# Reading the interface of a minibinder for a class B sortase

The starting design is a 79-residue minibinder that rests a sheet and a proline-rich loop against its target, the class B sortase of Lactobacillus selangorensis. Every structure and outcome here is a computed prediction, untested by experiment.

Target sequence: MDHEKQTTAALAKRVTQKRPAAPHMPAEGRLKINWTKLQQVNPRIKAWIYIPGTHINEPILQGPDNDFYLHHDERNQASILGQIFMDYRNQADFADQNTFIYGHYTHSGERFADLDHYLNQSFLNKHPHVYLYTPTHQYVGTVFAVQSNSAFSQANTHKFTNRRQFSAYLAYLKKHSTVKTKQRTKTIHKVATLWTCTEQATTDDSGTAVSADKARTFVSVSLKKASL

Starting binder sequence: MFSKEEMLEYGKKFAEEKFPDLGLKKLLKIITIRPPTQNPNAYLFAFRYLREDGSKVTIFVYVRQVGDKLKVYWYDTRE

Predicted starting complex, target first:
Amino acid sequence: MDHEKQTTAALAKRVTQKRPAAPHMPAEGRLKINWTKLQQVNPRIKAWIYIPGTHINEPILQGPDNDFYLHHDERNQASILGQIFMDYRNQADFADQNTFIYGHYTHSGERFADLDHYLNQSFLNKHPHVYLYTPTHQYVGTVFAVQSNSAFSQANTHKFTNRRQFSAYLAYLKKHSTVKTKQRTKTIHKVATLWTCTEQATTDDSGTAVSADKARTFVSVSLKKASL
Amino acid sequence: MFSKEEMLEYGKKFAEEKFPDLGLKKLLKIITIRPPTQNPNAYLFAFRYLREDGSKVTIFVYVRQVGDKLKVYWYDTRE
């Protein structure tokens, strides 16, 4: 028995609508999310991500580990595409200083495949924002750094003991960014890290070669809360 | 370190041995995806088979390298 697949576009159409009056959100990010419908689909849906200029307009899941949504969709059905999900150790409301969000890279452009657009300076300049929505909050994300590196690089830092350590992390991200951004790191107090595979080899923090199959693209996003 | 091809063959062998009652006749298609997370050497495979009764089935196998060995972390089927 074949299970009927539900496209990302069909889900987005059912659960999002434009909000013409949302004064603390840029016009492109003014979406109203139907959380009641989303949570009826799956209570593990914790957030929504929208990235203008890409096909990314999708739920963010959180599972019991970082493996389940590698191979299950938003209805918990087996799927080679999996879903976009946040690290199981993160707080679902983006309260952590760094929230990690994962998605597959596919040649056909699903999930996080379009994150490699941010390696292009012109794309970043035109589409600097990543919009995140939860039942209680919404965020204007601004991309401030983009790199390709090993999954074991310093980019994979989840916890910080003080502001100095967090500031050093932000400086690391800017230093290793392949694109230039104007946001000053001293204004950044909360980030999300968007994480996917890449098709290009790179180097790690020590300058050691990293083959394409082991490399990752990291898109670093500063978060500012936007009143509903 | 196991190659992608070695891991694919490991996953295919697992699929065929794990489901002897599915009546698998011919492998039609393979989809391979590298997981984005911090798995040092891992692949998700989807093996699409023609069955003896003329129907089709997909067998999913998530293969990870653990030390000097390969391990299946998850598998499932879908018609």
């Amino acid at each position: 028995m074949d299970h009927e697949k539900q496209t990302t576009a069909a889900l987005a159409k059912r659960v999002t609508q434009k909000r013409p009056a949302a004064p603390h959100m840029p016009a492109e990010g003014r979406l109203k999310i139907n959380w009641t419908k989303l949570q009826q689909v799956n209570p593990r849906i914790k957030a929504w991500i929208y990235i203008p200029g890409t096909h990314i307009n999708e739920p963010i899941l959180q599972g019991p580990d970082n493996d389940f949504y590698l191979h299950h969709d938003e209805r918990n059905q087996a799927s080679i595409l999996g879903q976009i999900f946040m690290d199981y150790r993160n707080q679902a409301d983006f309260a952590d200083q760094n929230t990690f969000i994962y998605g597959h890279y596919t040649h056909s452009g699903e999930r996080f495949a379009d994150l490699d657009h941010y390696l292009n300076q012109s794309f970043l300049n035109k589409h600097p924002h990543v919009y995140l929505y939860t039942p209680t909050h919404q965020y204007v994300g601004t991309v401030f750094a983009v790199q390709s590196n090993s999954a074991f690089s310093q980019a994979n830092t989840h916890k910080f003991t003080n502001r100095r350590q967090f500031s050093a992390y932000l400086a690391y991200l800017k230093k290793h960014s392949t694109v230039k951004t104007k946001q000053r790191t001293k204004t950044i107090h909360k980030v999300a890290t968007l994480w996917t595979c890449t098709e290009q080899a790179t180097t790690d923090d020590s300058g050691t070669a990293v083959s394409a199959d082991k490399a990752r693209t990291f898109v670093s996003v500063s978060l500012k809360k936007a009143s509903l | 370190m196991f190659s992608k091809e070695e891991m694919l063959e490991y996953g295919k062998k697992f699929a065929e041995e794990k489901f002897p009652d599915l009546g698998l006749k011919k492998l039609l298609k393979i989809i391979t995806i590298r997981p984005p997370t911090q798995n040092p050497n891992a692949y998700l495979f989807a093996f699409r088979y023609l069955r003896e009764d003329g129907s089709k089935v997909t067998i999913f196998v998530y293969v990870r390298q653990v030390g000097d060995k390969l391990k299946v972390y998850w598998y499932d089927t879908r018609e």

The binder's loop, from Arg34 to Asn41, runs past target Leu70, Trp195 and Cys197, and its backbone hydrogen bonds to target Arg216. Beside it, binder Leu44, Phe60, Tyr62 and Trp74 project from the sheet onto a patch around target His71, Ala78 and Ile80. Each mutant is built on and compared with the baseline, the best design so far.

## 1. Glutamate 79 to aspartate

Changing binder glutamate 79 to aspartate is predicted to be harmless, with no real gain. This last residue of the chain keeps its charge and has no lasting target contact in either form. The baseline keeps glutamate.

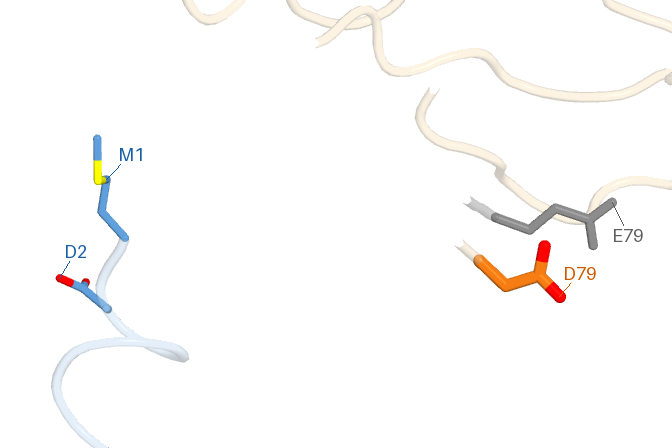
Glutamate 79 (old side chain, gray) to aspartate (new, orange), with target Met1 and Asp2 in blue. Each close-up shows one of several predicted models, with close polar atoms joined by dashes; some don't hold up in repeat predictions, and the text doesn't count them.

## 2. Isoleucine 33 to glutamine

With isoleucine 33 changed to glutamine, predicted affinity is much higher. Both side chains lie against target Ile80 and His104 from the binder's first strand, while elsewhere binder Arg78 gains packing and a hydrogen bond with target Gln77. An amide may suit the partly polar surroundings of His104 better than a branched hydrocarbon, though the unchanged local partners leave the cause uncertain. Gln33 joins the baseline.

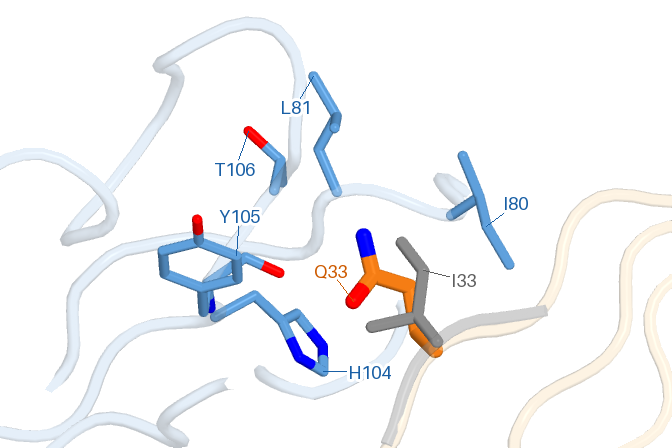
Isoleucine 33 to glutamine, with target Ile80, His104 and their neighbours.

## 3. Arginine 34 to aspartate

The replacement of arginine 34 by aspartate is predicted to be very harmful. From the binder's loop, arginine hydrogen bonds to the backbone of target Thr198, Ala212 and Asp213. Aspartate still touches target Cys197 and Asp213 but loses those bonds, and probably suffers from placing one acid beside another. A new hydrogen bond from binder Tyr43 to target Asp213 does not compensate, so arginine stays.

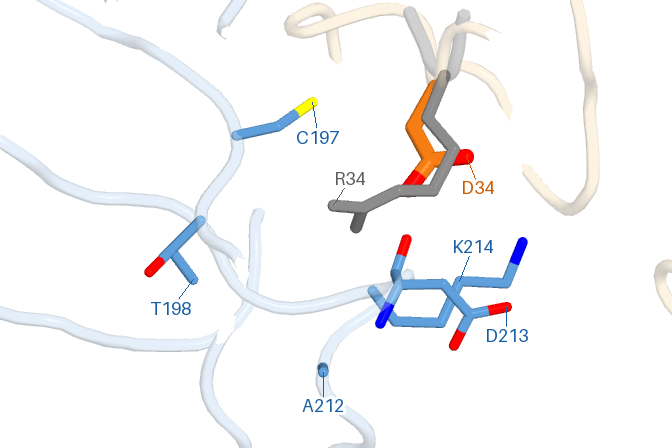
Arginine 34 to aspartate, among target Cys197, Thr198, Ala212 and Asp213.

## 4. Proline 40 to serine

Predicted affinity is about the same when proline 40 becomes serine. This loop position loses its backbone hydrogen bond to target Lys214, and nearby contacts shuffle: binder Gln38 takes over from Thr37 in bonding to target Arg216. The lost bond therefore seems dispensable. The baseline is unchanged.

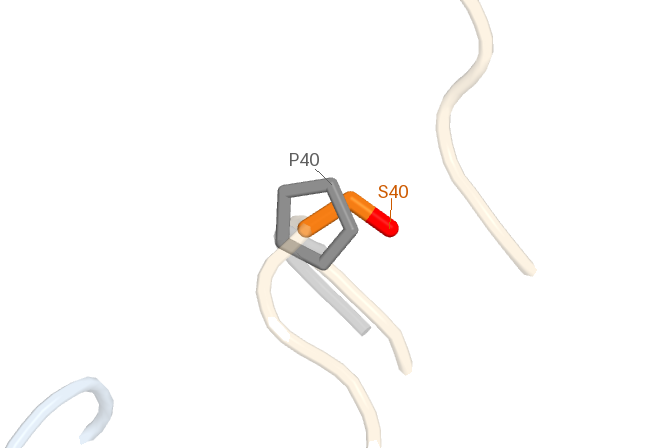
Proline 40 to serine, with no target residue near enough to draw.

## 5. Proline 36 to serine and phenylalanine 60 to tyrosine

Together, proline 36 to serine and phenylalanine 60 to tyrosine are predicted to be severely harmful. In the baseline, Pro36 nestles against target Leu70, Gly103 and Thr196, and Phe60, on the third strand, covers target Ala78, Ser79 and Ile80. The mutant cannot be placed reliably on the target. Serine may loosen the loop, or tyrosine's hydroxyl may fit poorly, but the effects cannot be separated. Neither is kept.

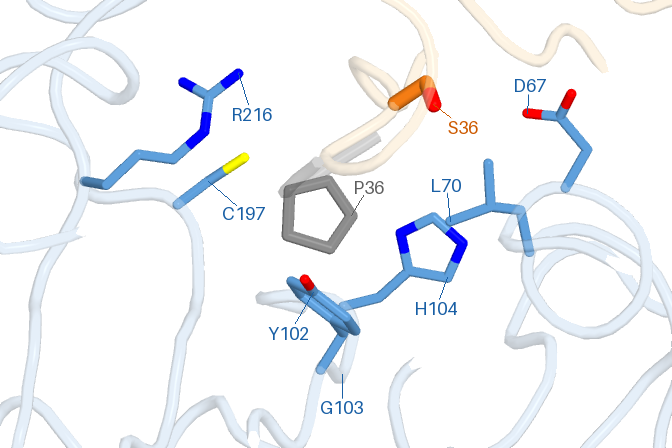
Proline 36 to serine, laid onto the earlier design's pose, with target Leu70, Gly103 and Arg216.

## 6. Methionine 1 to tryptophan and glutamine 38 to leucine

Changing binder methionine 1 to tryptophan and glutamine 38 to leucine lowers predicted affinity. Tryptophan gives up methionine's packing against target Lys214, and binder Pro40 loses its backbone bond to that lysine. In the loop, leucine still meets target Ala151 and Phe152, but lacks glutamine's contact with Trp195 and its hydrogen bonds to Asn156 and the Ala151 backbone. Either replacement could be responsible, and both are dropped.

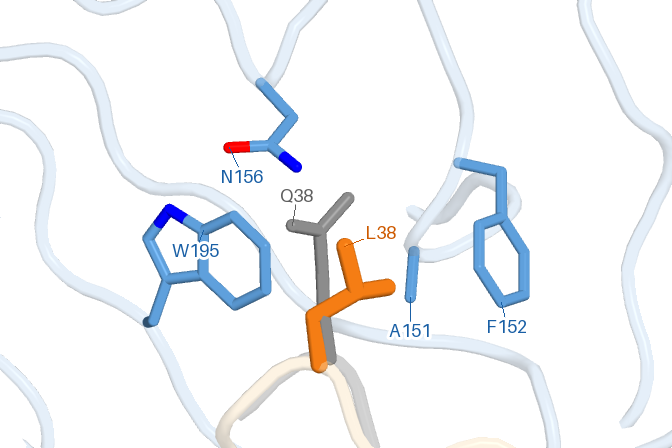
Glutamine 38 to leucine, with target Ala151, Phe152, Asn156 and Trp195.

## 7. Glutamine 38 to proline and proline 40 to valine

The pairing of glutamine 38 to proline with proline 40 to valine is predicted to be helpful. Pro38 sits against target Phe152 and Trp195 without glutamine's hydrogen bonds, so those appear unnecessary. Val40 preserves the backbone bond to target Lys214, and binder Thr37 now reaches target Phe85. Proline often packs well on aromatic rings and may also stiffen the loop, although the gain belongs to the pair. Both enter the baseline.

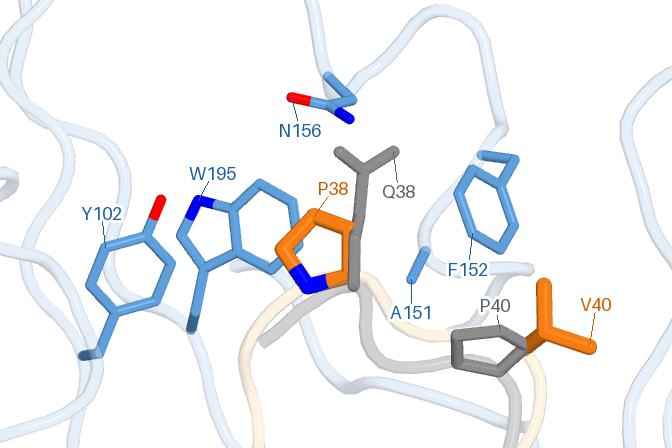
Glutamine 38 to proline and proline 40 to valine, with target Tyr102, Phe152 and Trp195.

## 8. Proline 35 to tyrosine and tyrosine 62 to glutamine

Predicted affinity is far lower after changing proline 35 to tyrosine and tyrosine 62 to glutamine. Tyr35 keeps the contact with target Leu70 and adds a hydrogen bond to target His71, but its backbone no longer bonds to target Arg216. On the third strand, Gln62 only grazes target His71, where tyrosine covers Asp67, Leu70 and His71. Binder Thr37 also leaves target Phe85 and Tyr102, suggesting that both loop and sheet are disturbed. The baseline stands.

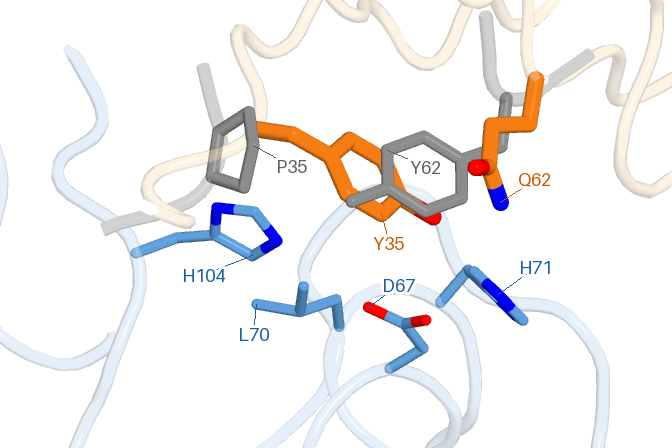
Proline 35 to tyrosine and tyrosine 62 to glutamine, with target Asp67, Leu70, His71 and His104.

## 9. Valine 72 to alanine

Valine 72 to alanine is predicted to be highly harmful. This valine, on the binder's fourth strand, makes no persistent target contact, yet the mutant has no dependable docked position. Interface contacts do not explain this. Valine favors strands and fills more space than alanine, so it may support the binder's own fold. It is retained.

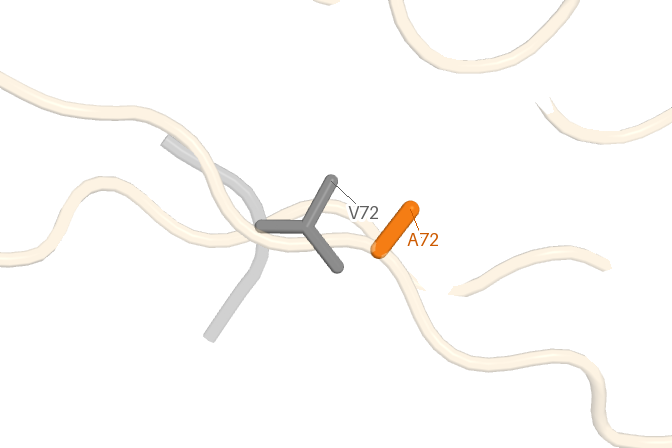
Valine 72 to alanine, with no target residue within drawing range.

## 10. Asparagine 39 to aspartate and tryptophan 74 to phenylalanine

Combining asparagine 39 to aspartate with tryptophan 74 to phenylalanine gives much lower predicted affinity. Phe74, on the fourth strand, keeps tryptophan's target partners, His71, His72 and Ala78. Loop residue 39 still brushes target Phe152, though no longer Arg216. Elsewhere, binder Val40 and Asn41 lose their hydrogen bonds to target Lys214. The added charge might shift the loop, or the smaller ring might pack less fully. Neither replacement goes forward.

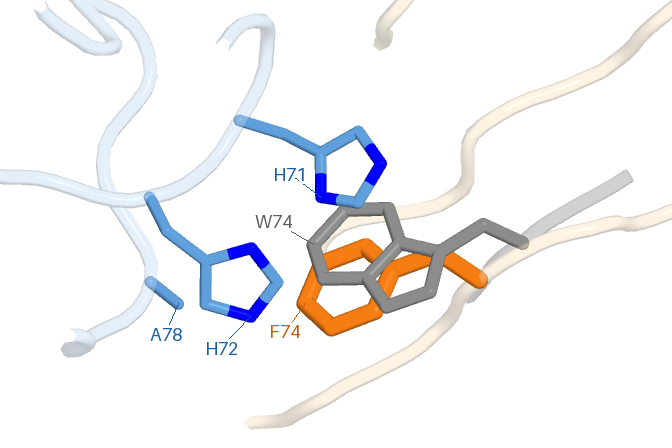
Tryptophan 74 to phenylalanine, with target His71, His72 and Ala78.

## 11. Asparagine 41 to glutamine

Lengthening asparagine 41 to glutamine is predicted to be very harmful. At the end of the binder's loop, asparagine hydrogen bonds to target Lys214, whereas glutamine makes only glancing contact. The amide is the same, so the extra methylene probably puts it out of position. The baseline keeps Asn41.

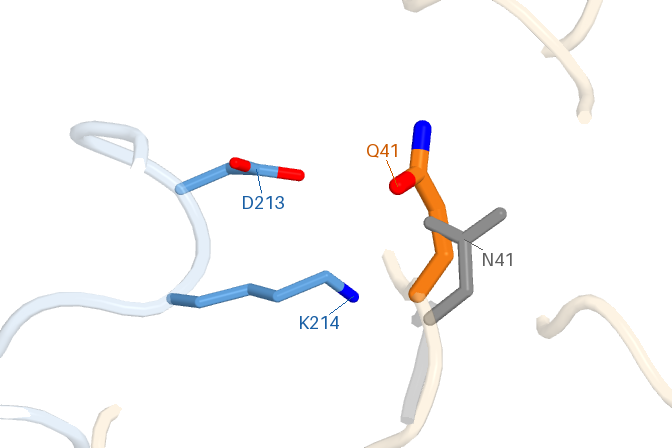
Asparagine 41 to glutamine, beside target Asp213 and Lys214.

## 12. Arginine 64 to leucine

When arginine 64 becomes leucine, predicted affinity falls steeply. This third-strand arginine forms a salt bridge with target Asp67 in the starting design, but only just meets it in the baseline. The mutant's placement is too uncertain to read contacts from. Losing a positive charge near the acid may matter, although so light a contact hardly explains so large an effect. Arg64 stays.

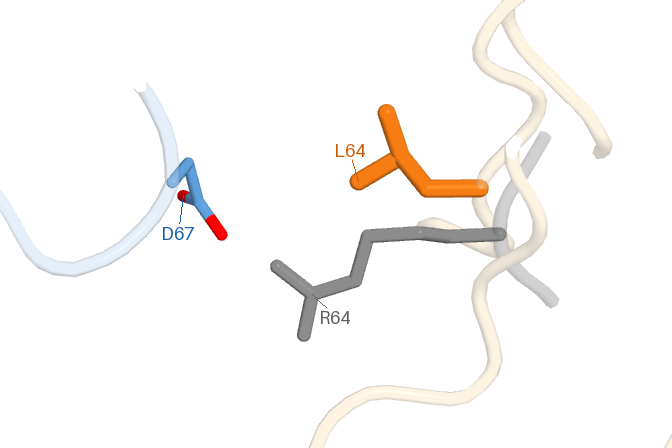
Arginine 64 to leucine, with target Asp67.

## 13. Tyrosine 43 to arginine

Changing tyrosine 43 to arginine gives higher predicted affinity. Tyrosine, on the binder's second strand, hydrogen bonds to target Asp213 in the baseline, while arginine merely skims that residue. Direct contacts do not account for the gain, but longer-range attraction to the aspartate is a plausible contributor. Arg43 becomes part of the baseline.

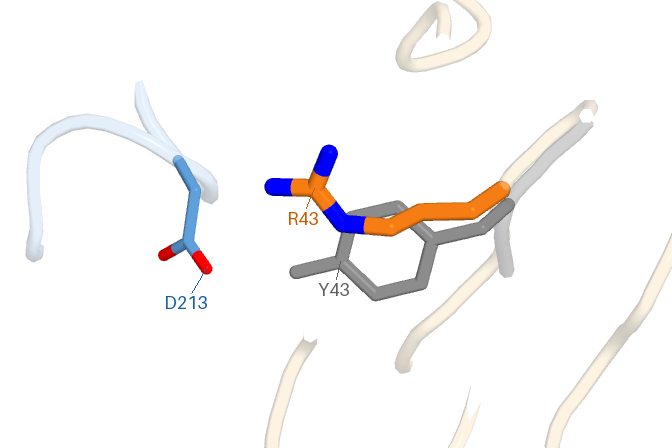
Tyrosine 43 to arginine, with target Asp213.

## 14. Tryptophan 74 to tyrosine

Tryptophan 74 to tyrosine is predicted to be strongly harmful. Tyrosine still rests on target His71 and His72 but misses Ala78, and binder Asn41 loses its hydrogen bond to target Lys214. This single replacement suggests that the broad indole ring helps seat the whole binder. Tryptophan remains.

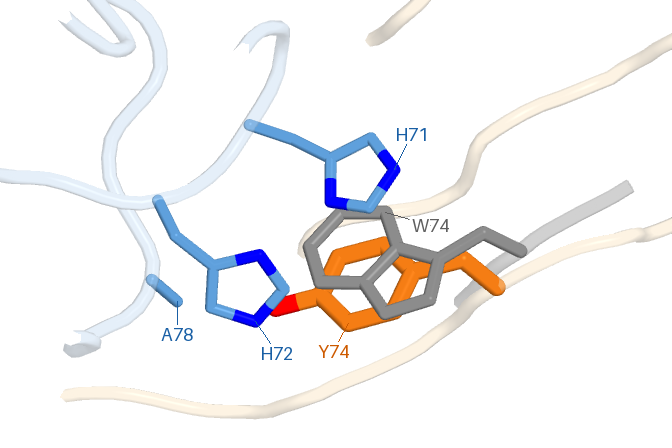
Tryptophan 74 to tyrosine, with target His71, His72 and Ala78.

## 15. Phenylalanine 60 to leucine

Predicted affinity is much lower with phenylalanine 60 changed to leucine. Leucine reaches target Ala78 and Ile80 but loses Ser79. Binder Pro36 picks up target Tyr102, while binder Asn41 again loses its bond to target Lys214. A flat ring probably covers this target loop better than a smaller, branched side chain, and Phe60 is kept.

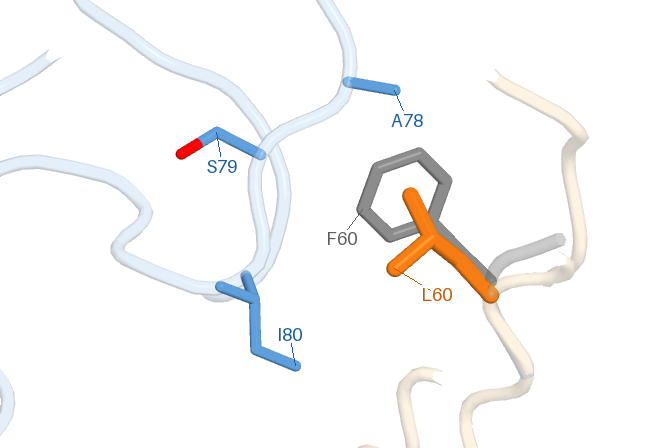
Phenylalanine 60 to leucine, with target Ala78, Ser79 and Ile80.

## The resulting design

The best design overall is mutant 13, which carries isoleucine 33 to glutamine, glutamine 38 to proline, proline 40 to valine and tyrosine 43 to arginine. Its predicted affinity is far higher than the starting design's, and its interface is modelled with confidence.

Final binder sequence: MFSKEEMLEYGKKFAEEKFPDLGLKKLLKIITQRPPTPNVNARLFAFRYLREDGSKVTIFVYVRQVGDKLKVYWYDTRE

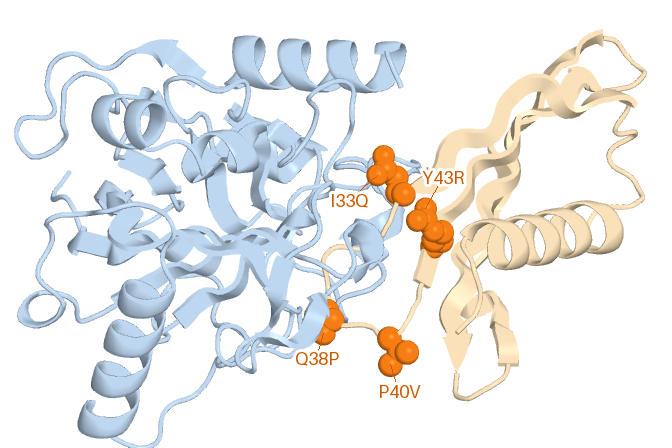
The final complex, with the target pale blue, the binder pale orange and side chains that differ from the start as orange spheres.

## What this target wants from a binder

The predictions favor a proline-rich loop whose backbone, at binder positions 35 to 37, hydrogen bonds to target Arg216. Around it, they favor arginine at 34 to reach the target backbone, the short amide of asparagine at 41 for target Lys214, and proline at 38 against target Phe152 and Trp195, tested only alongside valine at 40.

On the sheet, they favor glutamine at 33 beside target His104 and aromatic cover for the patch from target Leu70 to Ile80: binder Phe60, Trp74 and, less certainly, Tyr62. Binder arginines at 43 and 64 are preferred near target Asp213 and Asp67, respectively.

They disfavor an acid at binder position 34, a longer amide at 41, leucine at 64 and smaller side chains at 60 or 74. They also favor keeping binder Val72, which appears to matter without steadily touching the target.